Researcher: The target is a (2Fe-2S) ferredoxin domain-containing protein from Bacillota, possibly just one domain of it: MKTIRVCVGSACHVNGSYKVVKAMNQIIDQRGLGDEVELVGSFCMGKCTEGVAVECDEIIYAASVENVEEVFEKIMGGK

The starting design is a 69-residue minibinder: GPNSPGDEVVIRKRGDVVFILMARKGETTANVVVLDENDNIRTVPVPATVEDLKNDDAVDRIIDEVEAQ

This is the structural model for those sequences.
């Protein structure tokens, strides 16, 4: 079970974080990975980044609707 | 971890609609973000606490109420 955490509620990326959550859910559903991946939200630590902070296995990625599929591929390691 | 101690974020979906429920410790109003099937976003403040968000039945009732609005 992989846990992907999306930071929500950041003032810098408010609506972007919600859209990243939805895009991640869509990828998980489309690939039938609902039993292998858990998507959770968290309040951000208040730092602005280049994109929406996404964390998995202690690695932090900068995500947006434009690169979310690429970020998901990096997390899953070719799965 | 990524959650602040005591705060709660819950993600639910019903069909193509995503709900993100967010409550902060000590507050009596939570925010529910709704992303509809067309990716329109609305934010609905609801009377709810972190304790409500830890209860699956309470979460379902909150979502039902938000959908009725």
């Amino acid at each position: 079970m992989k846990t992907i955490r999306v930071c929500v509620g950041s003032a810098c990326h408010v609506n972007g974080s919600y859209k990243v959550v939805k895009a991640m859910n869509q990828i998980i559903d489309q690939r039938g990975l609902g039993d292998e991946v858990e998507l959770v939200g968290s309040f951000c630590m208040g730092k602005c980044t280049e994109g929406v902070a996404v964390e998995c296995d202690e690695i932090i990625y900068a995500a947006s609707v434009e690169n979310v599929e690429e970020v998901f591929e990096k997390i899953m390691g070719g799965k | 971890g990524p959650n602040s101690p005591g705060d709660e974020v819950v993600i639910r979906k019903r069909g193509d609609v995503v709900f993100i429920l967010m409550a902060r410790k000590g507050e009596t109003t939570a925010n529910v973000v709704v992303l509809d099937e067309n990716d329109n976003i609305r934010t609905v403040p609801v009377p709810a606490t972190v304790e409500d968000l830890k209860n699956d039945d309470a979460v379902d009732r909150i979502i039902d109420e938000v959908e009725a609005q």

How does it sit?

Modeller: Its three strands lie against the target's helix at Tyr18, Val21 and Lys22, and the stretch from Val40 to Phe43. Every structure and binding effect here is computed, not measured.

Researcher: The first trial makes the binder mutations Pro2Gln and Asn38Tyr. Pro2 touches target Arg5 and Ser42; Asn38 has no stable partner.

Modeller: Predicted binding is about the same, so the start remains the incumbent, our running best. Gln2 loses both contacts and Tyr38 only grazes target Lys22, suggesting the binder's tip contributes little.

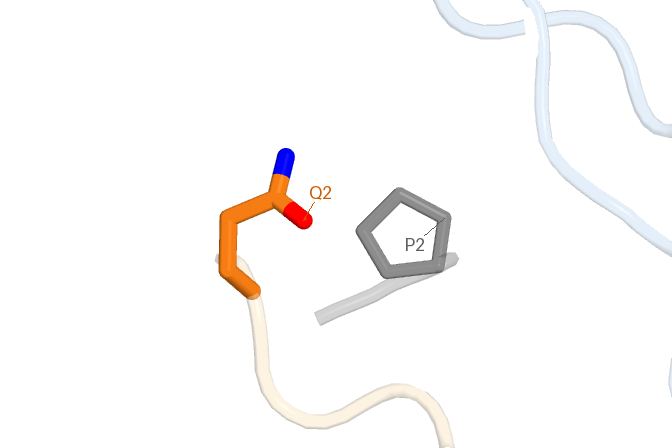
Pro2Gln, with the old binder overlaid on the new pose and no target residue in range; close-ups show old side chains gray, new ones orange and target residues blue. These views use one predicted model apiece and draw its polar contacts as dashes; a bond that most other predictions lack is treated as absent in the text.

Researcher: What about Glu8His and Asp16Glu? Glu8 grazes target Phe43; Asp16 has a backbone hydrogen bond with target Lys22.

Modeller: The modelled interface holds level, and neither is kept. His8 stays peripheral, while Glu16 loses an apparently dispensable bond.

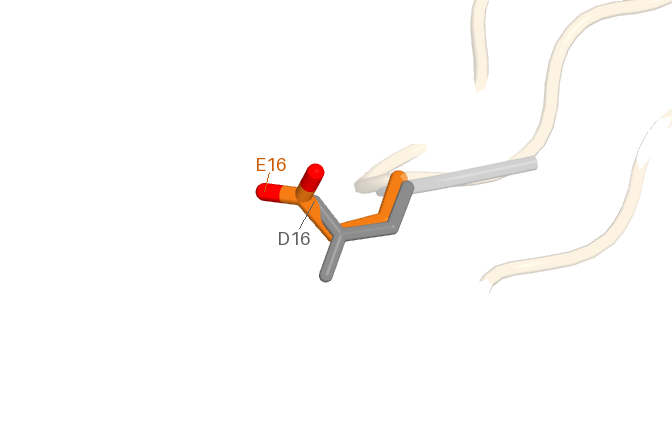
Asp16Glu, with no target residue near enough to draw.

Researcher: And Asp7Asn with Glu37Asp? Asp7 rests on target Phe43; Glu37 brushes target Lys22.

Modeller: The prediction hardly moves, so the incumbent stays. Both contacts persist, suggesting position 7 needs no charge to meet the ring.

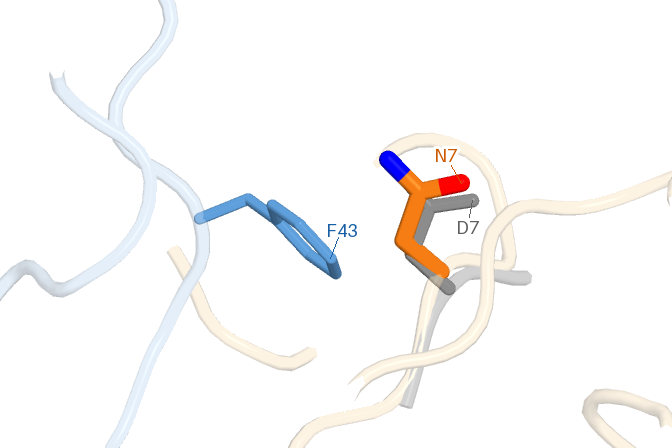
Asp7Asn beside target Phe43.

Researcher: Leu35Phe, Glu37Gly and Ile41Val? Leu35 touches target Tyr18 and Lys22, Glu37 brushes that lysine, and Ile41 meets target Asn15, Tyr18 and Lys19.

Modeller: This variant is predicted to bind far worse and is dropped. No reliable placement emerges. Phenylalanine may crowd the helix, but the mutations cannot be separated.

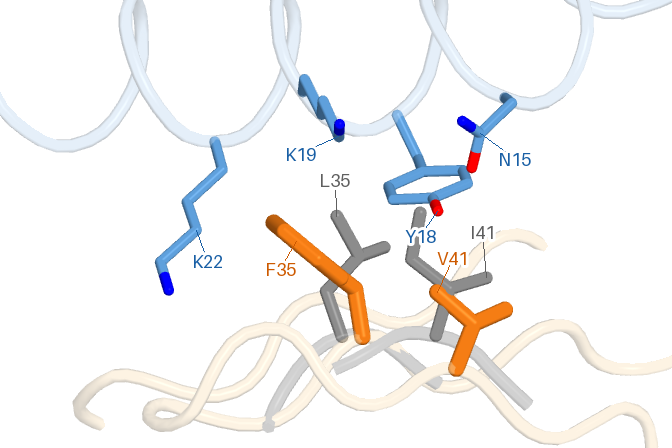
Leu35Phe and Ile41Val with target Asn15, Tyr18, Lys19 and Lys22.

Researcher: Pro2Tyr and Ile41Asn? These replace the proline on target Arg5 and Ser42 and the isoleucine around target Tyr18.

Modeller: Expected binding is similar, and neither carries forward. Tyr2 meets target Gly46 and Asn41 retains target Tyr18, so both positions seem somewhat tolerant.

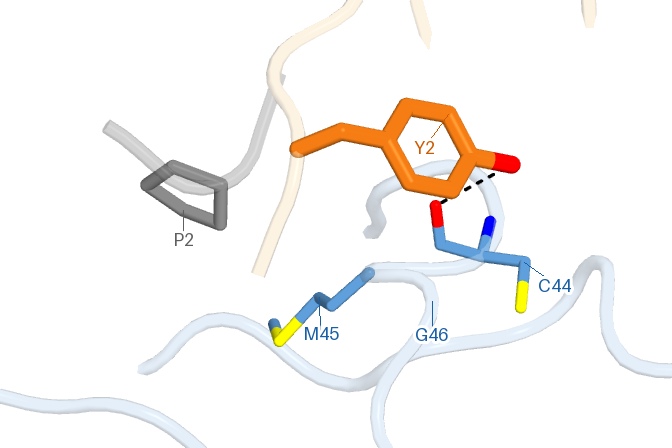
Pro2Tyr near target Cys44, Met45 and Gly46, with the old binder overlaid on the new pose.

Researcher: Lys13Arg, Asp16Pro and Asn38Asp? Lys13 forms a salt bridge with target Asp29, Asp16 bonds to target Lys22, and Asn38 is unengaged.

Modeller: The modelled interface improves, making this the incumbent. Arg13 lies against target Asn25 and hydrogen-bonds to it. Backbone hydrogen bonds also join binder Gly15 to that asparagine and Asp38 to target Lys22. Arginine's broad polar head and proline's rigidity may settle the loop, though no mutation earns sole credit.

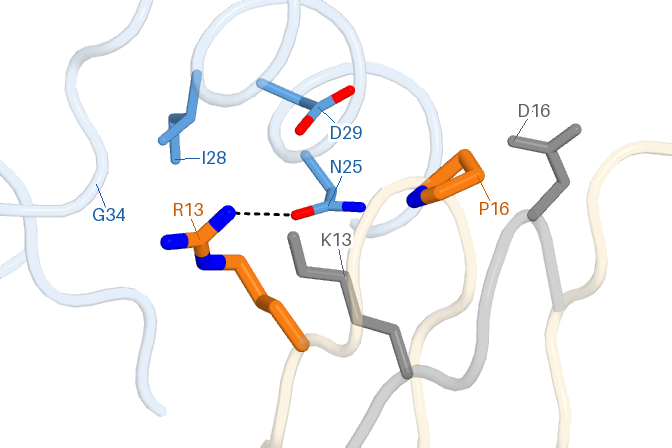
Lys13Arg and Asp16Pro with target Asn25, Ile28, Asp29 and Gly34.

Researcher: Suppose Arg13Lys and Asp38Asn revert those partners of target Asn25 and Lys22?

Modeller: Predicted binding is worse, so the incumbent stands. Lys13 regains target Asp29, but the hydrogen bonds at binder positions 13, 15 and 38 vanish. Pro16 alone appears insufficient.

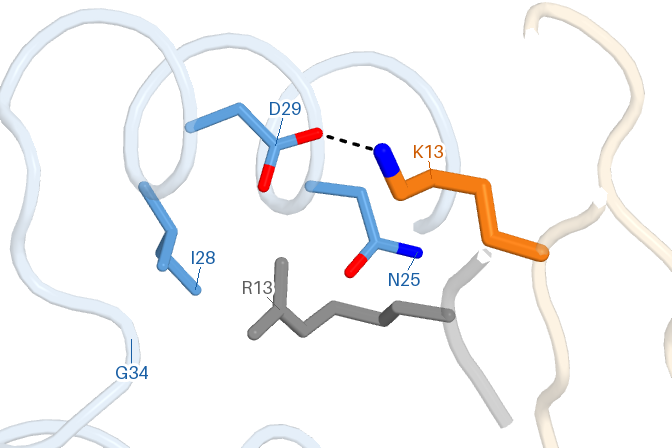
Arg13Lys with target Asn25, Ile28, Asp29 and Gly34.

Researcher: Asp7Phe, Val9Ala and Asp39Glu? Asp7 touches target Phe43, Val9 spans target Gly41 to Phe43, and Asp39 pairs with target Lys22.

Modeller: The modelled interface deteriorates, and none is kept. Phe7 and Ala9 reach only target Phe43, while Glu39 loses the salt bridge. Thinner packing or the missing charge pair could be responsible.

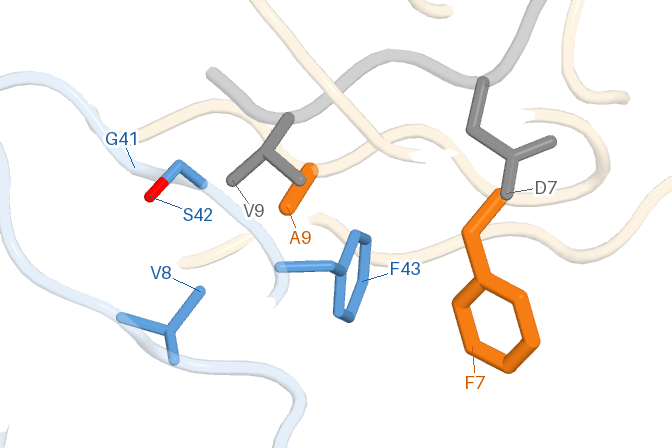
Val9Ala and Asp7Phe with target Val8, Gly41, Ser42 and Phe43.

Researcher: How about Val18Ile and Asp39Ile? Val18 rests on target Asn25, and Asp39 has that bridge to target Lys22.

Modeller: The pair is predicted to bind far worse and is discarded. Ile18 adds contact with target Lys22, but Ile39 disengages. Binder Arg13 picks up target Asp29, and Gly15 loses its bond to target Asn25. The lost bridge or a disturbed loop may explain it.

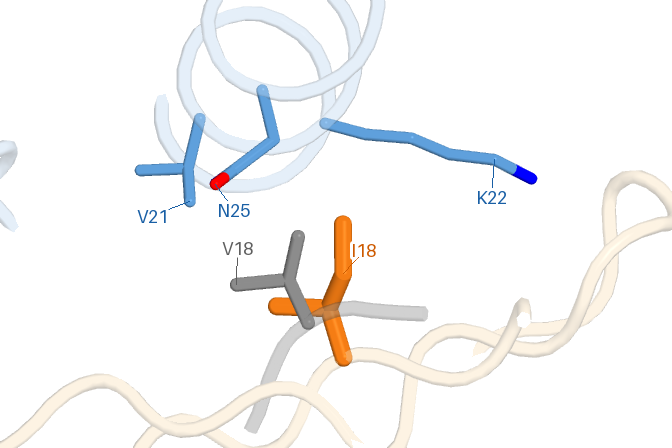
Val18Ile with target Val21, Lys22 and Asn25.

Researcher: Arg24Glu and Val33Ile? Arg24 now scarcely reaches target Phe43; Val33 sits against target Tyr18.

Modeller: This is predicted to bind better and becomes the incumbent. Ile33 stays on the tyrosine, Glu24 has no lasting contact, and binder Met22 gains target Val8. The larger isoleucine may cover the ring better, although the charge reversal could also matter.

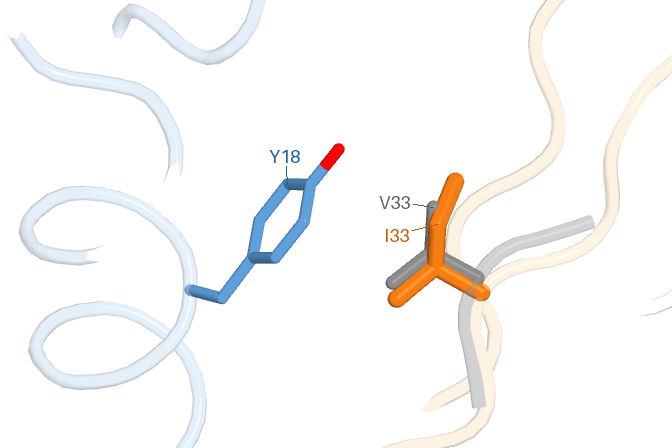
Val33Ile beside target Tyr18.

Researcher: Arg13Lys with Pro16Glu? Arg13 now touches target Asn25, Ile28 and Leu39; Pro16 has a backbone hydrogen bond with that asparagine.

Modeller: The modelled interface deteriorates sharply, leaving the incumbent in place. Lys13 returns to target Asp29, Glu16 merely skims target Lys22 and Gln26, and binder Gly15 loses its bond. Again, the salt bridge seems a poor substitute for holding target Asn25.

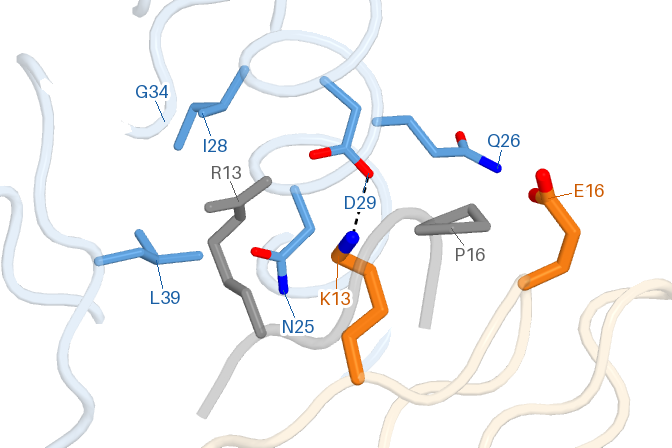
Arg13Lys and Pro16Glu with target Asn25, Gln26, Ile28, Asp29 and Leu39.

Researcher: Pro5Ser and Val17Lys? Pro5 has no regular partner, and Val17 grazes target Asn25.

Modeller: Binding is predicted to be better, and both join the incumbent. Ser5 remains free, Lys17 still only grazes the asparagine, and binder Met22 loses target Val8. The contacts do not explain this gain.

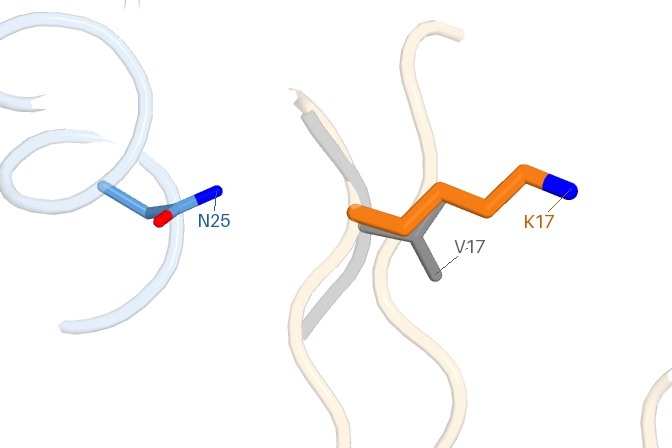
Val17Lys beside target Asn25.

Researcher: Val9Ser, Ile11Glu and Asp36Glu? Val9 covers target Val8 and Gly41 to Phe43; Ile11 covers target Val21 and Leu39 to Gly41. Asp36 has a backbone hydrogen bond with target Lys22.

Modeller: Predicted binding is far worse, so all are dropped. The binder finds no dependable position. Polar side chains on this largely nonpolar patch would probably shed water with little compensation.

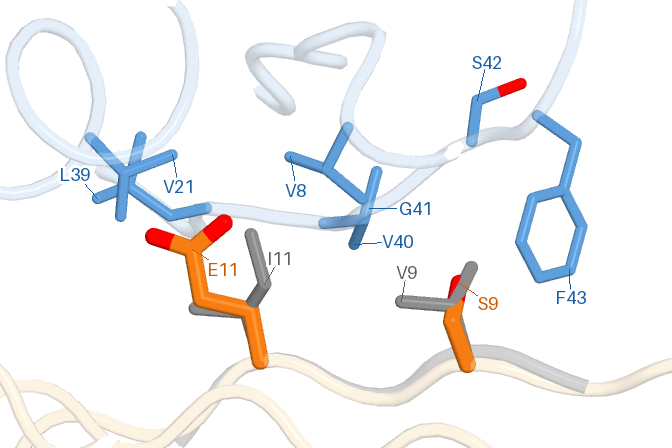
Val9Ser and Ile11Glu overlaid on the earlier pose, with target Val8, Val21 and Leu39 through Phe43.

Researcher: And Val9Tyr with Ile11Leu, on that same patch?

Modeller: The modelled interface deteriorates greatly, and neither survives. Tyr9 hydrogen-bonds to the backbone of target Gly41 but gives up target Val8 and Ser42; Leu11 loses target Leu39 and Gly41. The patch seems to prefer the shapes of valine and isoleucine, which branch near the backbone and suit strands.

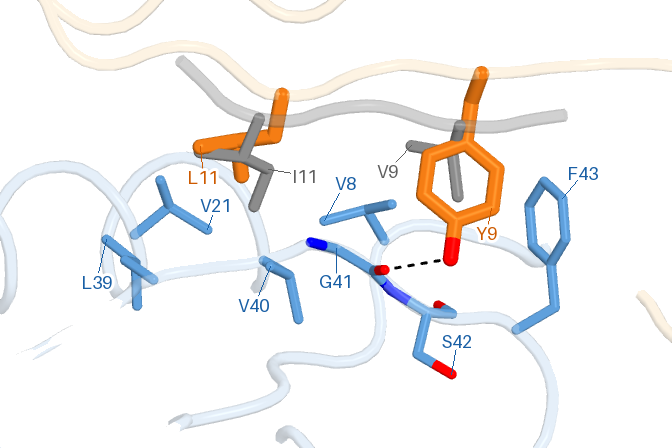
Val9Tyr and Ile11Leu with target Val8, Val21 and Leu39 through Phe43.

Researcher: Asp7Met, Pro16His and Ile41Phe? Asp7 meets target Phe43, Pro16 target Asn25 and Asp29, and Ile41 target Tyr18.

Modeller: Far worse binding is predicted, so the incumbent remains. Met7 disengages, His16 keeps the backbone bond but loses target Asp29, and Phe41 stays on the tyrosine. Binder Val9 and Leu35 also shed contacts, so added bulk may unsettle the sheet.

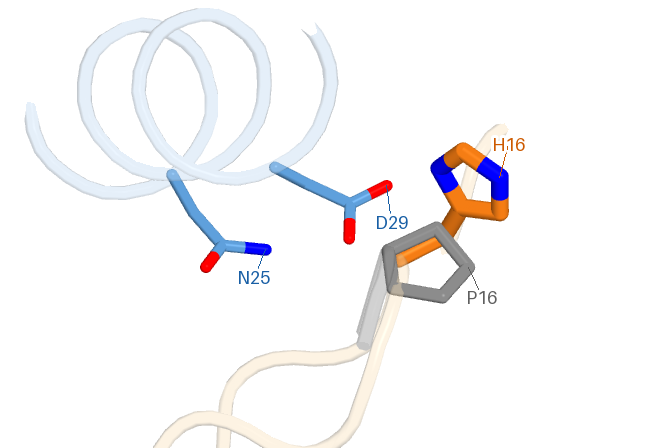
Pro16His with target Asn25 and Asp29.

Researcher: Gly15Lys, Ile20Phe and Asp36Gln? Gly15 and Asp36 have backbone hydrogen bonds with target Asn25 and Lys22, respectively; Ile20 lies on target Tyr18 and Val21.

Modeller: The variant is predicted to bind far worse and is set aside. No convincing arrangement appears. Losing glycine may strain the turn, or phenylalanine may overfill the space against the helix.

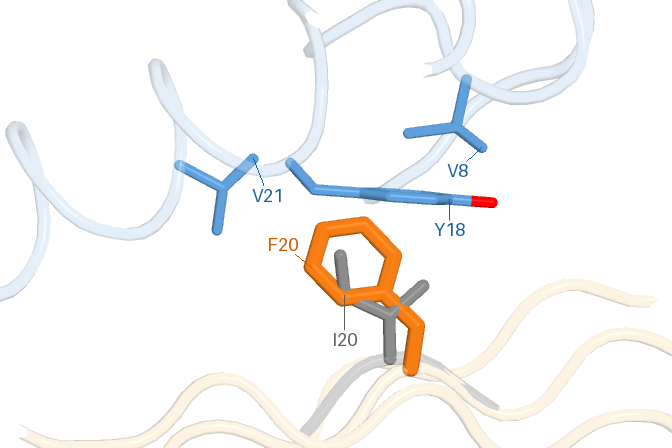
Ile20Phe with target Val8, Tyr18 and Val21.

Researcher: Which design is best overall?

Modeller: The incumbent carrying Pro5Ser, Lys13Arg, Asp16Pro, Val17Lys, Arg24Glu, Val33Ile and Asn38Asp. It has a confidently modelled interface and is predicted to bind far better than the start: GPNSSGDEVVIRRRGPKVFILMAEKGETTANVIVLDEDDNIRTVPVPATVEDLKNDDAVDRIIDEVEAQ

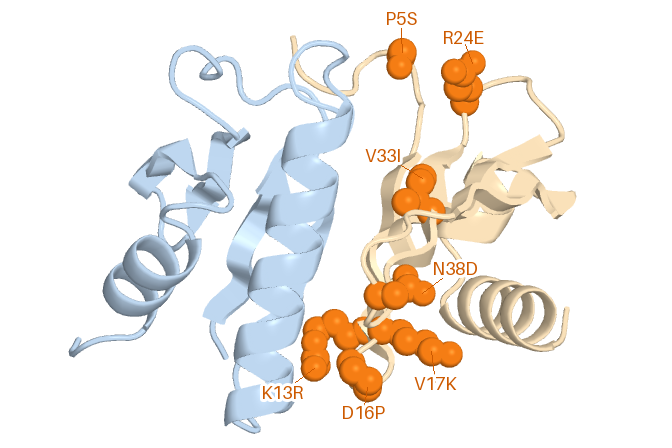
The final complex, with the target pale blue, the binder pale orange and side chains that differ from the start as orange spheres.

Researcher: What does this target want from a binder?

Modeller: The predictions favor a closely fitting aliphatic face: binder Val9 and Ile11 against the target's strand, and Ile20, Ile33 and Leu35 around target Tyr18. Beside it, they favor Arg13 and a Gly15–Pro16 turn hydrogen-bonding to target Asn25, with an aspartate-rich loop at positions 36 to 39 near target Lys22.

They disfavor returning to lysine at 13, small or polar residues at 9 and 11, aromatics at 9, 20 or 35, and replacing Asp39. Because every trial combines mutations, each of these preferences is an inference.